# Fitting a minibinder to an aromatic site on a methyltransferase domain

A tryptophan, set among other aromatic rings on a helix, is the landmark of this site. It belongs to our target, a methyltransferase type 11 domain-containing protein from unclassified Nitrososphaerota.

Target sequence: MVKHWFHSYLLQHYSKNRSLVLDVGCAMRPYNDDYQCKYIGLDLPTRSYEGLKPDIFSDGSKLPFQDNIFDLLVSYAVIPYVKNVDKLLQEMHRVLKPKGIAVIIIMNLRGLALHPDTDFKNRYSSTRLNQKLEEHKFKSVIEKNIIAWFWSNYYNWTSVYAYAVVTPRK

Starting binder, 85 residues: MTPEQRRLKDYYIDELGVEKNEYLRLEKAGNPEDAEEMLEILERIKDLFRKIVAVDPDISEFMRDEIGQTILQLDVIQEKIRAAM

Computed backbone of the complex, before any changes:
């Protein structure tokens, strides 16, 4: 598995000085070694895992946690596949601590177009992703880190990814 | 950090945005004749990052290391451009 250096950077940076991260839709945990804090991986029970496995098997639309548990959430390559994005974002907002951070990485419209045979449930540009997050009472904080700001803009233009780093308004 | 240092740091960040946008404009156009200008823009971007480090006496060692990594990745991009020239 070839890791993207900037995605590794984001996960290392935002997990530094955190207590507990939830990786929503962790798959085979390709970035497992980048997290700098205690980690819980969550994904669906209906997938085959030939490497590292989720710690918890659950649907992201009903997270099996109480309110305000995590100080970091990660959603990497999840939203395009999710049946009910509104419910996912509501649950992420619910379980995230008031000053917590969510790091969201998805394929942008260019990236999704490279996979025409995949039944993507949701298609977001960077602008629409951030609008959707704001609708669910998240506020962008990516601009507070000049490195994250610079490279998220660069890769949104030059590659297949869109990025958001947000905090809940509670 | 003093108010003057903060204003200067903000100026460098604004200039970083300007140079980034110009680089991306040229990259999107894809004209081979722009390669030298693209290399020069990336060099100015690296210099702006160095100035941001230099102007902020309160910058953490962690952030200094992260900017160093960014400069190294910009070097990689420059080498790819040179190889294609």
């Amino acid at each position: 598995m070839v890791k993207h250096w900037f995605h590794s950077y984001l996960l290392q940076h935002y997990s530094k000085n955190r207590s507990l991260v939830l990786d929503v839709g962790c798959a085979m945990r390709p970035y497992n070694d980048d997290y700098q804090c205690k980690y819980i991986g969550l994904d669906l029970p209906t997938r085959s895992y030939e490497g590292l496995k989720p710690d918890i098997f659950s649907d992201g639309s009903k997270l099996p946690f109480q309110d305000n548990i995590f100080d970091l959430l990660v959603s990497y390559a999840v939203i395009p596949y999710v049946k009910n994005v509104d419910k996912l974002l509501q649950e992420m907002h619910r379980v995230l601590k008031p000053k917590g951070i969510a790091v969201i990485i998805i394929m942008n419209l260019r990236g999704l177009a490279l996979h025409p045979d995949t039944d993507f449930k949701n298609r977001y540009s960077s602008t629409r992703l951030n609008q959707k997050l704001e609708e669910h009472k998240f506020k962008s904080v990516i601009e507070k880190n000049i490195i994250a700001w610079f490279w998220s803009n660069y890769y949104n233009w030059t590659s297949v990814y869109a990025y958001a780093v947000v905090t809940p308004r509670k | 950090m003093t108010p003057e240092q903060r204003r200067l740091k903000d100026y460098y960040i604004d200039e970083l945005g300007v140079e980034k946008n110009e680089y991306l404009r040229l990259e999107k156009a894809g004209n081979p004749e722009d390669a030298e200008e693209m290399l020069e823009i990336l060099e100015r971007i690296k210099d702006l990052f160095r100035k941001i480090v230099a102007v902020d006496p309160d910058i953490s060692e962690f952030m200094r290391d992260e900017i160093g990594q960014t400069i190294l990745q910009l070097d990689v991009i420059q080498e790819k451009i040179r190889a294609a020239m």

That tryptophan is the target's W151. Around it, W149, F150, Y154, W157, I146 and I147 form a largely hydrophobic surface, and a second target helix adds W5, Y9 and H13. Three binder helices meet this site. Each variant is built on and compared with the incumbent, the best design so far. All structures and binding effects are computed rather than measured, and may be mistaken.

## 1. E66G+Q69R

What happens to predicted affinity when E66G+Q69R enters the binder's third helix?

Prediction: affinity rises sharply, and this variant becomes the incumbent. Glycine gives up E66's hydrogen bonds to the target's Y9 and H13, while R69 grazes target W5, Y9 and Q12, where glutamine had no steady contact. Binder F62 gains target Y9 and Q12, and binder I52 replaces L16 against target I146. Removing glutamate may let the helix settle closer, but neither mutation can be credited alone.

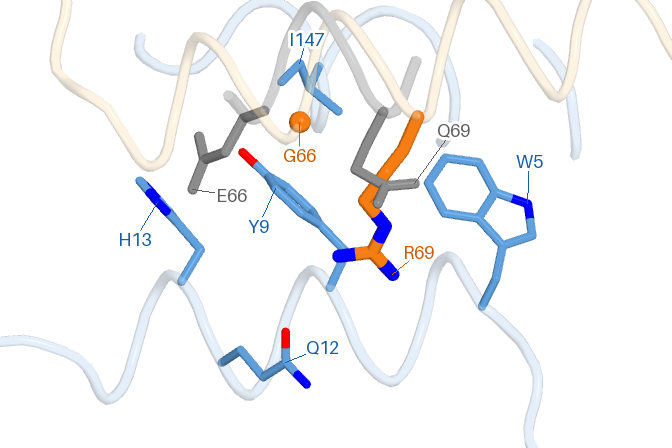
E66G+Q69R near target W5, Y9, Q12, H13 and I147, with old side chains gray, new ones orange and target residues blue. Throughout, dashed lines are the polar contacts of just the one model drawn; only those that persist from model to model count as bonds in the text.

## 2. K20Y

Does K20Y, in the first helix, improve complementarity with the target?

Prediction: no, binding worsens greatly. Lysine lies against the target's W149, F150 and N153, whereas tyrosine finds no lasting partner. A rigid ring probably cannot follow the path of a flexible, positively charged chain.

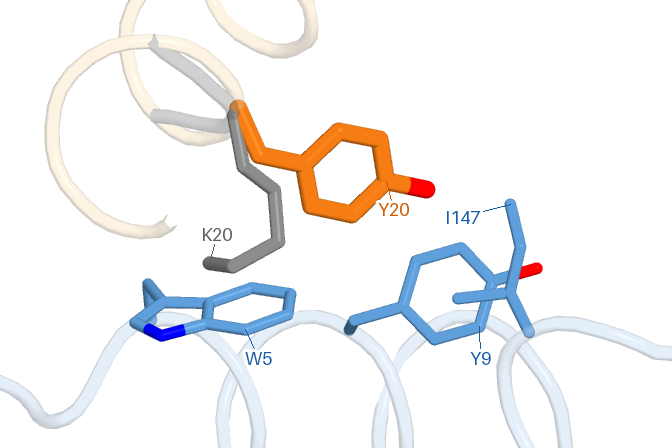
K20Y with target W5, Y9 and I147, the old binder laid onto the new pose.

## 3. F49E+L74Q

Is F49E+L74Q expected to bind more strongly than the incumbent?

Prediction: no, far more weakly, and no reliable pose emerges. In the incumbent, F49 on the second helix covers target I146 and F150, and L74 on the third meets target F150 and W151. Polar replacements plausibly suit this greasy patch poorly, though their effects are not separated here.

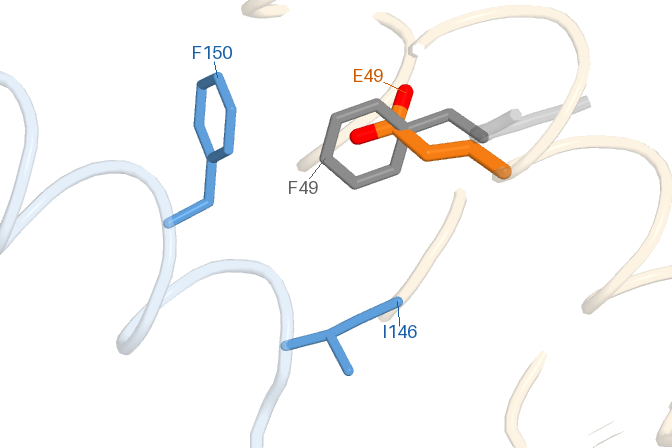
F49E with target I146 and F150, the variant laid onto the earlier design's pose.

## 4. F62Q

How does F62Q, in the third helix, alter recognition of the target?

Prediction: recognition worsens. Phenylalanine rests against the target's Y9, Q12, H13 and K16, which glutamine only brushes. Binder M63 and R69 gain packing on target I146 and W5 respectively, but apparently cannot make up for the broad ring.

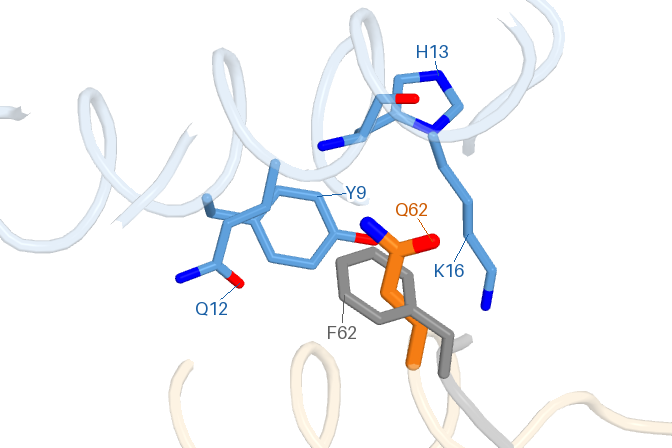
F62Q beside target Y9, Q12, H13 and K16.

## 5. Q73Y

What becomes of modelled affinity with Q73Y in the third helix?

Prediction: affinity falls steeply. Glutamine and tyrosine both sit against the target's W5 and W151, so the contacts do not explain the loss.

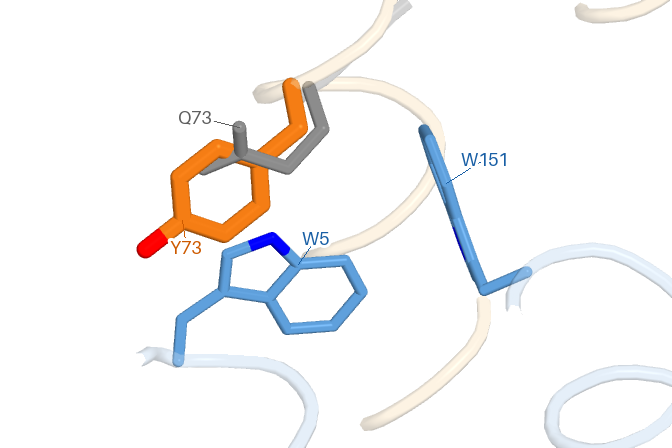
Q73Y beside target W5 and W151.

## 6. F49P+I77V

Does F49P+I77V give a better fit at the interface?

Prediction: no, binding is much worse, with no dependable placement on the target. Proline removes the ring that covers target I146 and F150 and may distort the second helix. Valine shortens a third-helix side chain that reaches target W151 and Y154. Either could contribute.

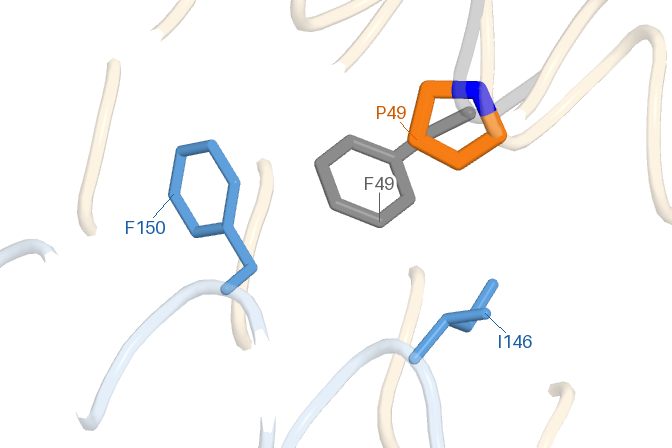
F49P with target I146 and F150, the variant laid onto the earlier design's pose.

## 7. K20R

Is K20R predicted to be a stronger binder than the incumbent?

Prediction: yes, stronger, and it takes over as incumbent, carrying E66G+Q69R along. Arginine keeps lysine's packing on target W149, F150 and N153, and adds hydrogen bonds to N153 and the W149 backbone. Binder I13 also gains target W149, while binder L16 loses target F150. The likely advantage is the guanidinium group, which offers more hydrogen-bond donors while preserving length and charge.

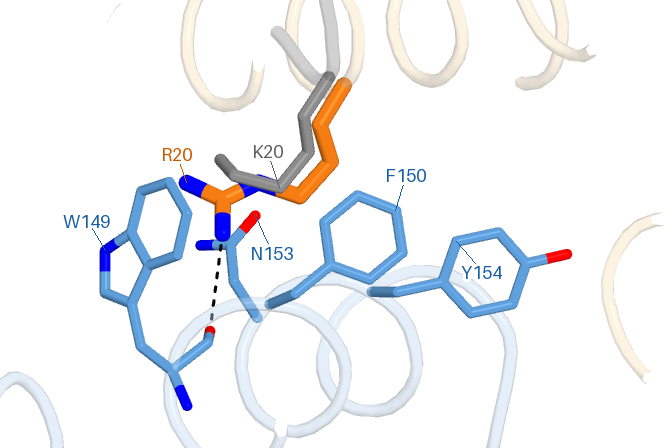
K20R among target W149, F150, N153 and Y154.

## 8. G66F

How does G66F change the way the binder recognises the target?

Prediction: recognition deteriorates badly. Glycine only skims the target's Y9 and I147. Phenylalanine presses on target F6 and I147, but neighbouring binder I67 loses its contact with I147. Bulk here may push the third helix out of place.

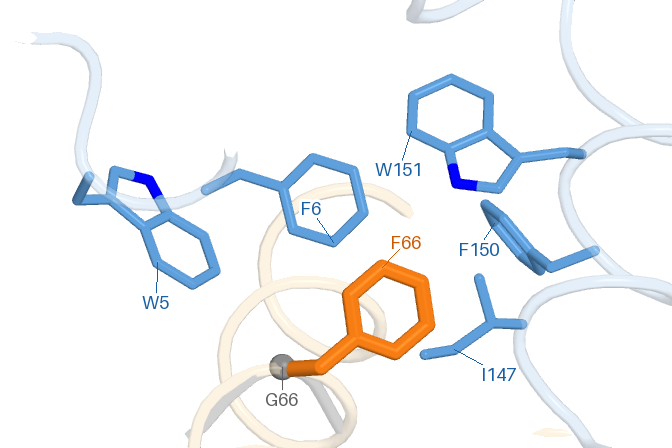
G66F with target W5, F6, I147, F150 and W151, the old binder laid onto the new pose.

## 9. F49W

What does F49W do to computed affinity?

Prediction: affinity drops heavily, and the binder's position becomes uncertain. The incumbent's F49 leans on the target's F150. Tryptophan is aromatic too, so its larger size may be the obstacle.

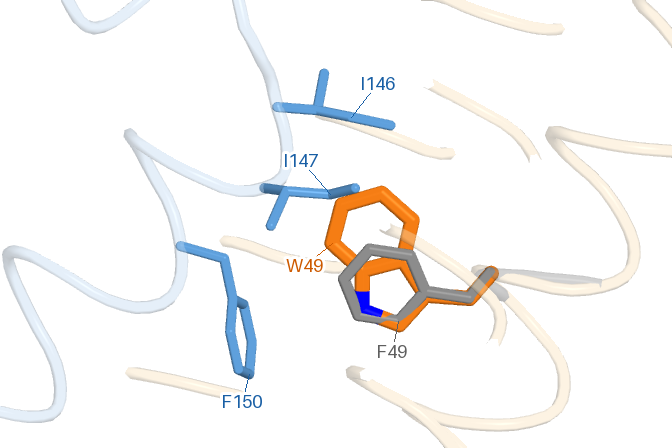
F49W with target I146, I147 and F150, the variant laid onto the earlier design's pose.

## 10. F49N

Does F49N make the two surfaces more complementary?

Prediction: no, binding suffers greatly, again without a trustworthy pose. A small polar amide is a poor substitute for a ring against target F150. Together, the variants at binder position 49 suggest that both shape and hydrophobicity matter.

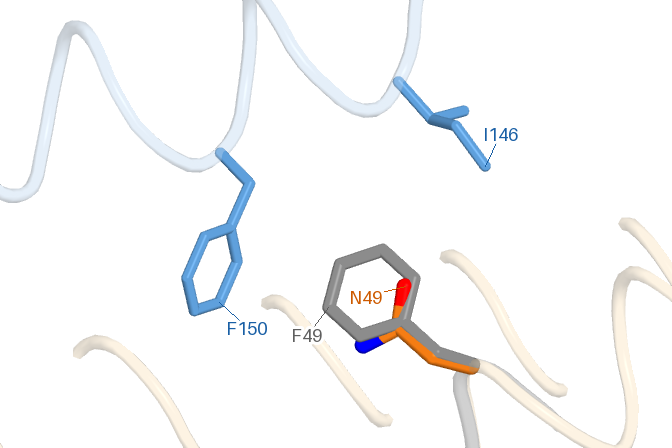
F49N with target I146 and F150, the variant laid onto the earlier design's pose.

## 11. R20V+R69K

Should we expect R20V+R69K to bind more tightly than the incumbent?

Prediction: no, much more weakly. Valine still touches target W149 and F150, but loses N153 and both of arginine's hydrogen bonds. K69 drops R69's faint contact with target Y9 and Q12. Elsewhere, binder F49 gains target I147 as binder M63 loses it, and binder I13 leaves target W149. The missing hydrogen bonds are a plausible cause, though the mutations are not separated.

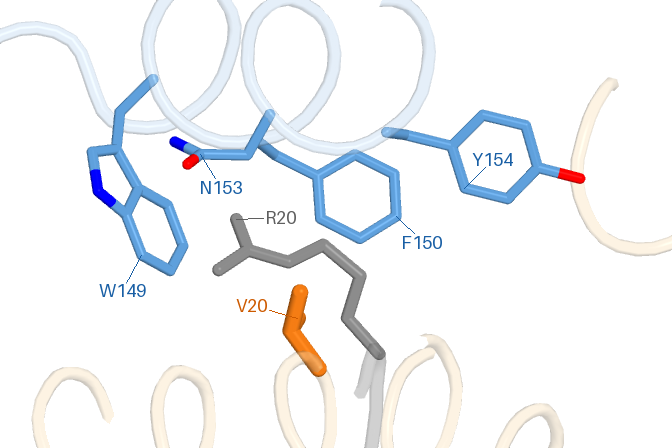
R20V among target W149, F150, N153 and Y154.

## 12. L74Q

How does L74Q on its own affect recognition?

Prediction: recognition is far poorer, and no convincing complex forms. The incumbent's leucine lies on the target's W151, whose ring presumably favors a nonpolar partner here. This mutation is therefore damaging even without F49E.

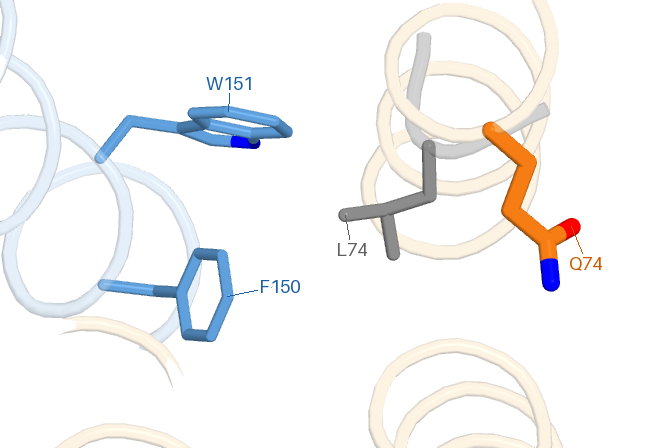
L74Q with target F150 and W151, the variant laid onto the earlier design's pose.

## 13. R20E

Where does predicted affinity go when R20E is introduced?

Prediction: it falls a long way. Glutamate keeps packing on target F150 and N153, but trades arginine's hydrogen bonds for one to the target's Y154 backbone and leaves W149. Binder F62 also loses target K16. A shorter, negative side chain seems ill suited to a spot served by long, positive donors.

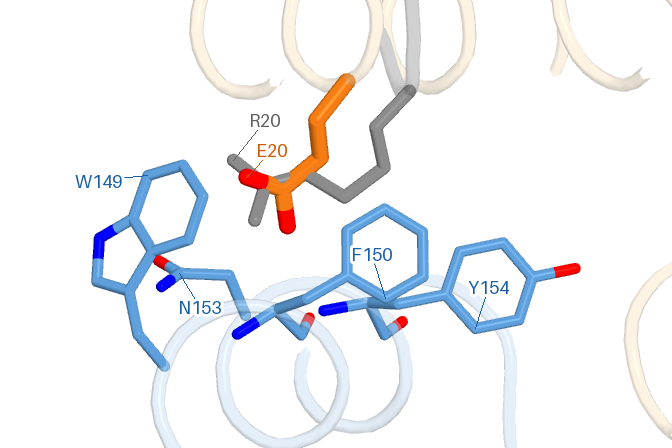
R20E among target W149, F150, N153 and Y154.

## 14. T70V

Does T70V, in the third helix, improve the fit against the target?

Prediction: no, binding is much weaker. Valine extends threonine's packing from target W151 to I147 and F150, but cannot hydrogen-bond to W151. Binder I13 also loses target W149. Since the two side chains are similar in size, the hydroxyl is probably what matters.

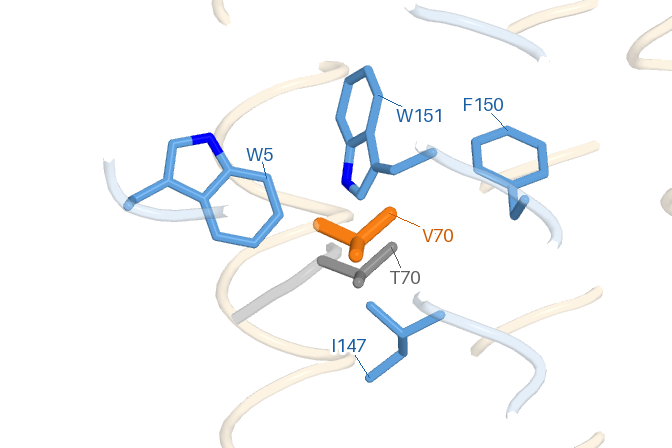
T70V with target W5, I147, F150 and W151.

## 15. R20A

Is R20A modelled as a stronger binder than the incumbent?

Prediction: no, far weaker, with no settled pose. Alanine's methyl group presumably cannot replace arginine's packing and hydrogen bonds around target W149, F150 and N153.

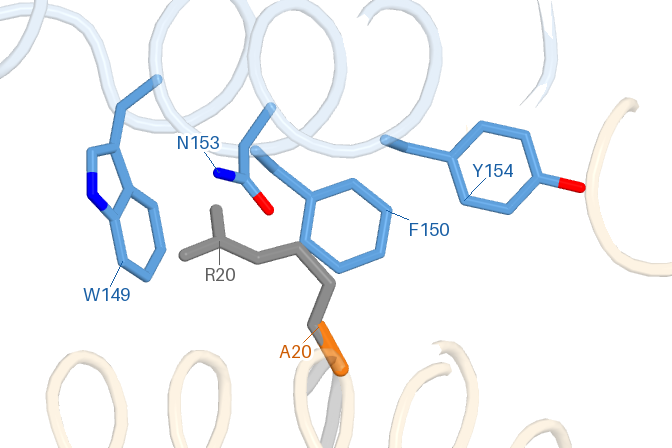
R20A with target W149, F150, N153 and Y154, the variant laid onto the earlier design's pose.

## What this target wants

The best design overall is K20R+E66G+Q69R. It is predicted to bind far better than the start, through a confidently modelled interface.

Final binder: MTPEQRRLKDYYIDELGVERNEYLRLEKAGNPEDAEEMLEILERIKDLFRKIVAVDPDISEFMRDGIGRTILQLDVIQEKIRAAM

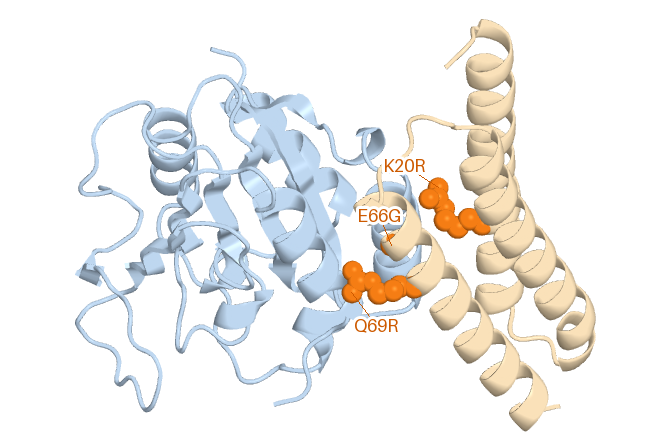
The whole final complex, with the target pale blue, the binder pale orange and side chains that differ from the start as orange spheres.

The predictions favor hydrophobic side chains of the right size: binder F49 on target F150, binder L74 on target W151, and binder F62 across target Y9, Q12, H13 and K16. Binder I13, L16, Y23, L24, I45, I52, M63, I67 and I77 complete the packing, though none is tested alone.

They also favor well-placed polar groups: arginine at binder position 20, bonding to target N153 and the W149 backbone, and threonine at 70, bonding to target W151. Glutamine is preferred to tyrosine at 73. Glycine at 66 and arginine at 69 are favored as a pair.

On the binder, the predictions argue against polar replacements at 49, 62 and 74, larger rings at 49, bulky aromatics at 66 and 73, losing the hydroxyl at 70, and short, acidic or aromatic residues at 20. On this aromatic surface, additional contacts do not by themselves make a better design.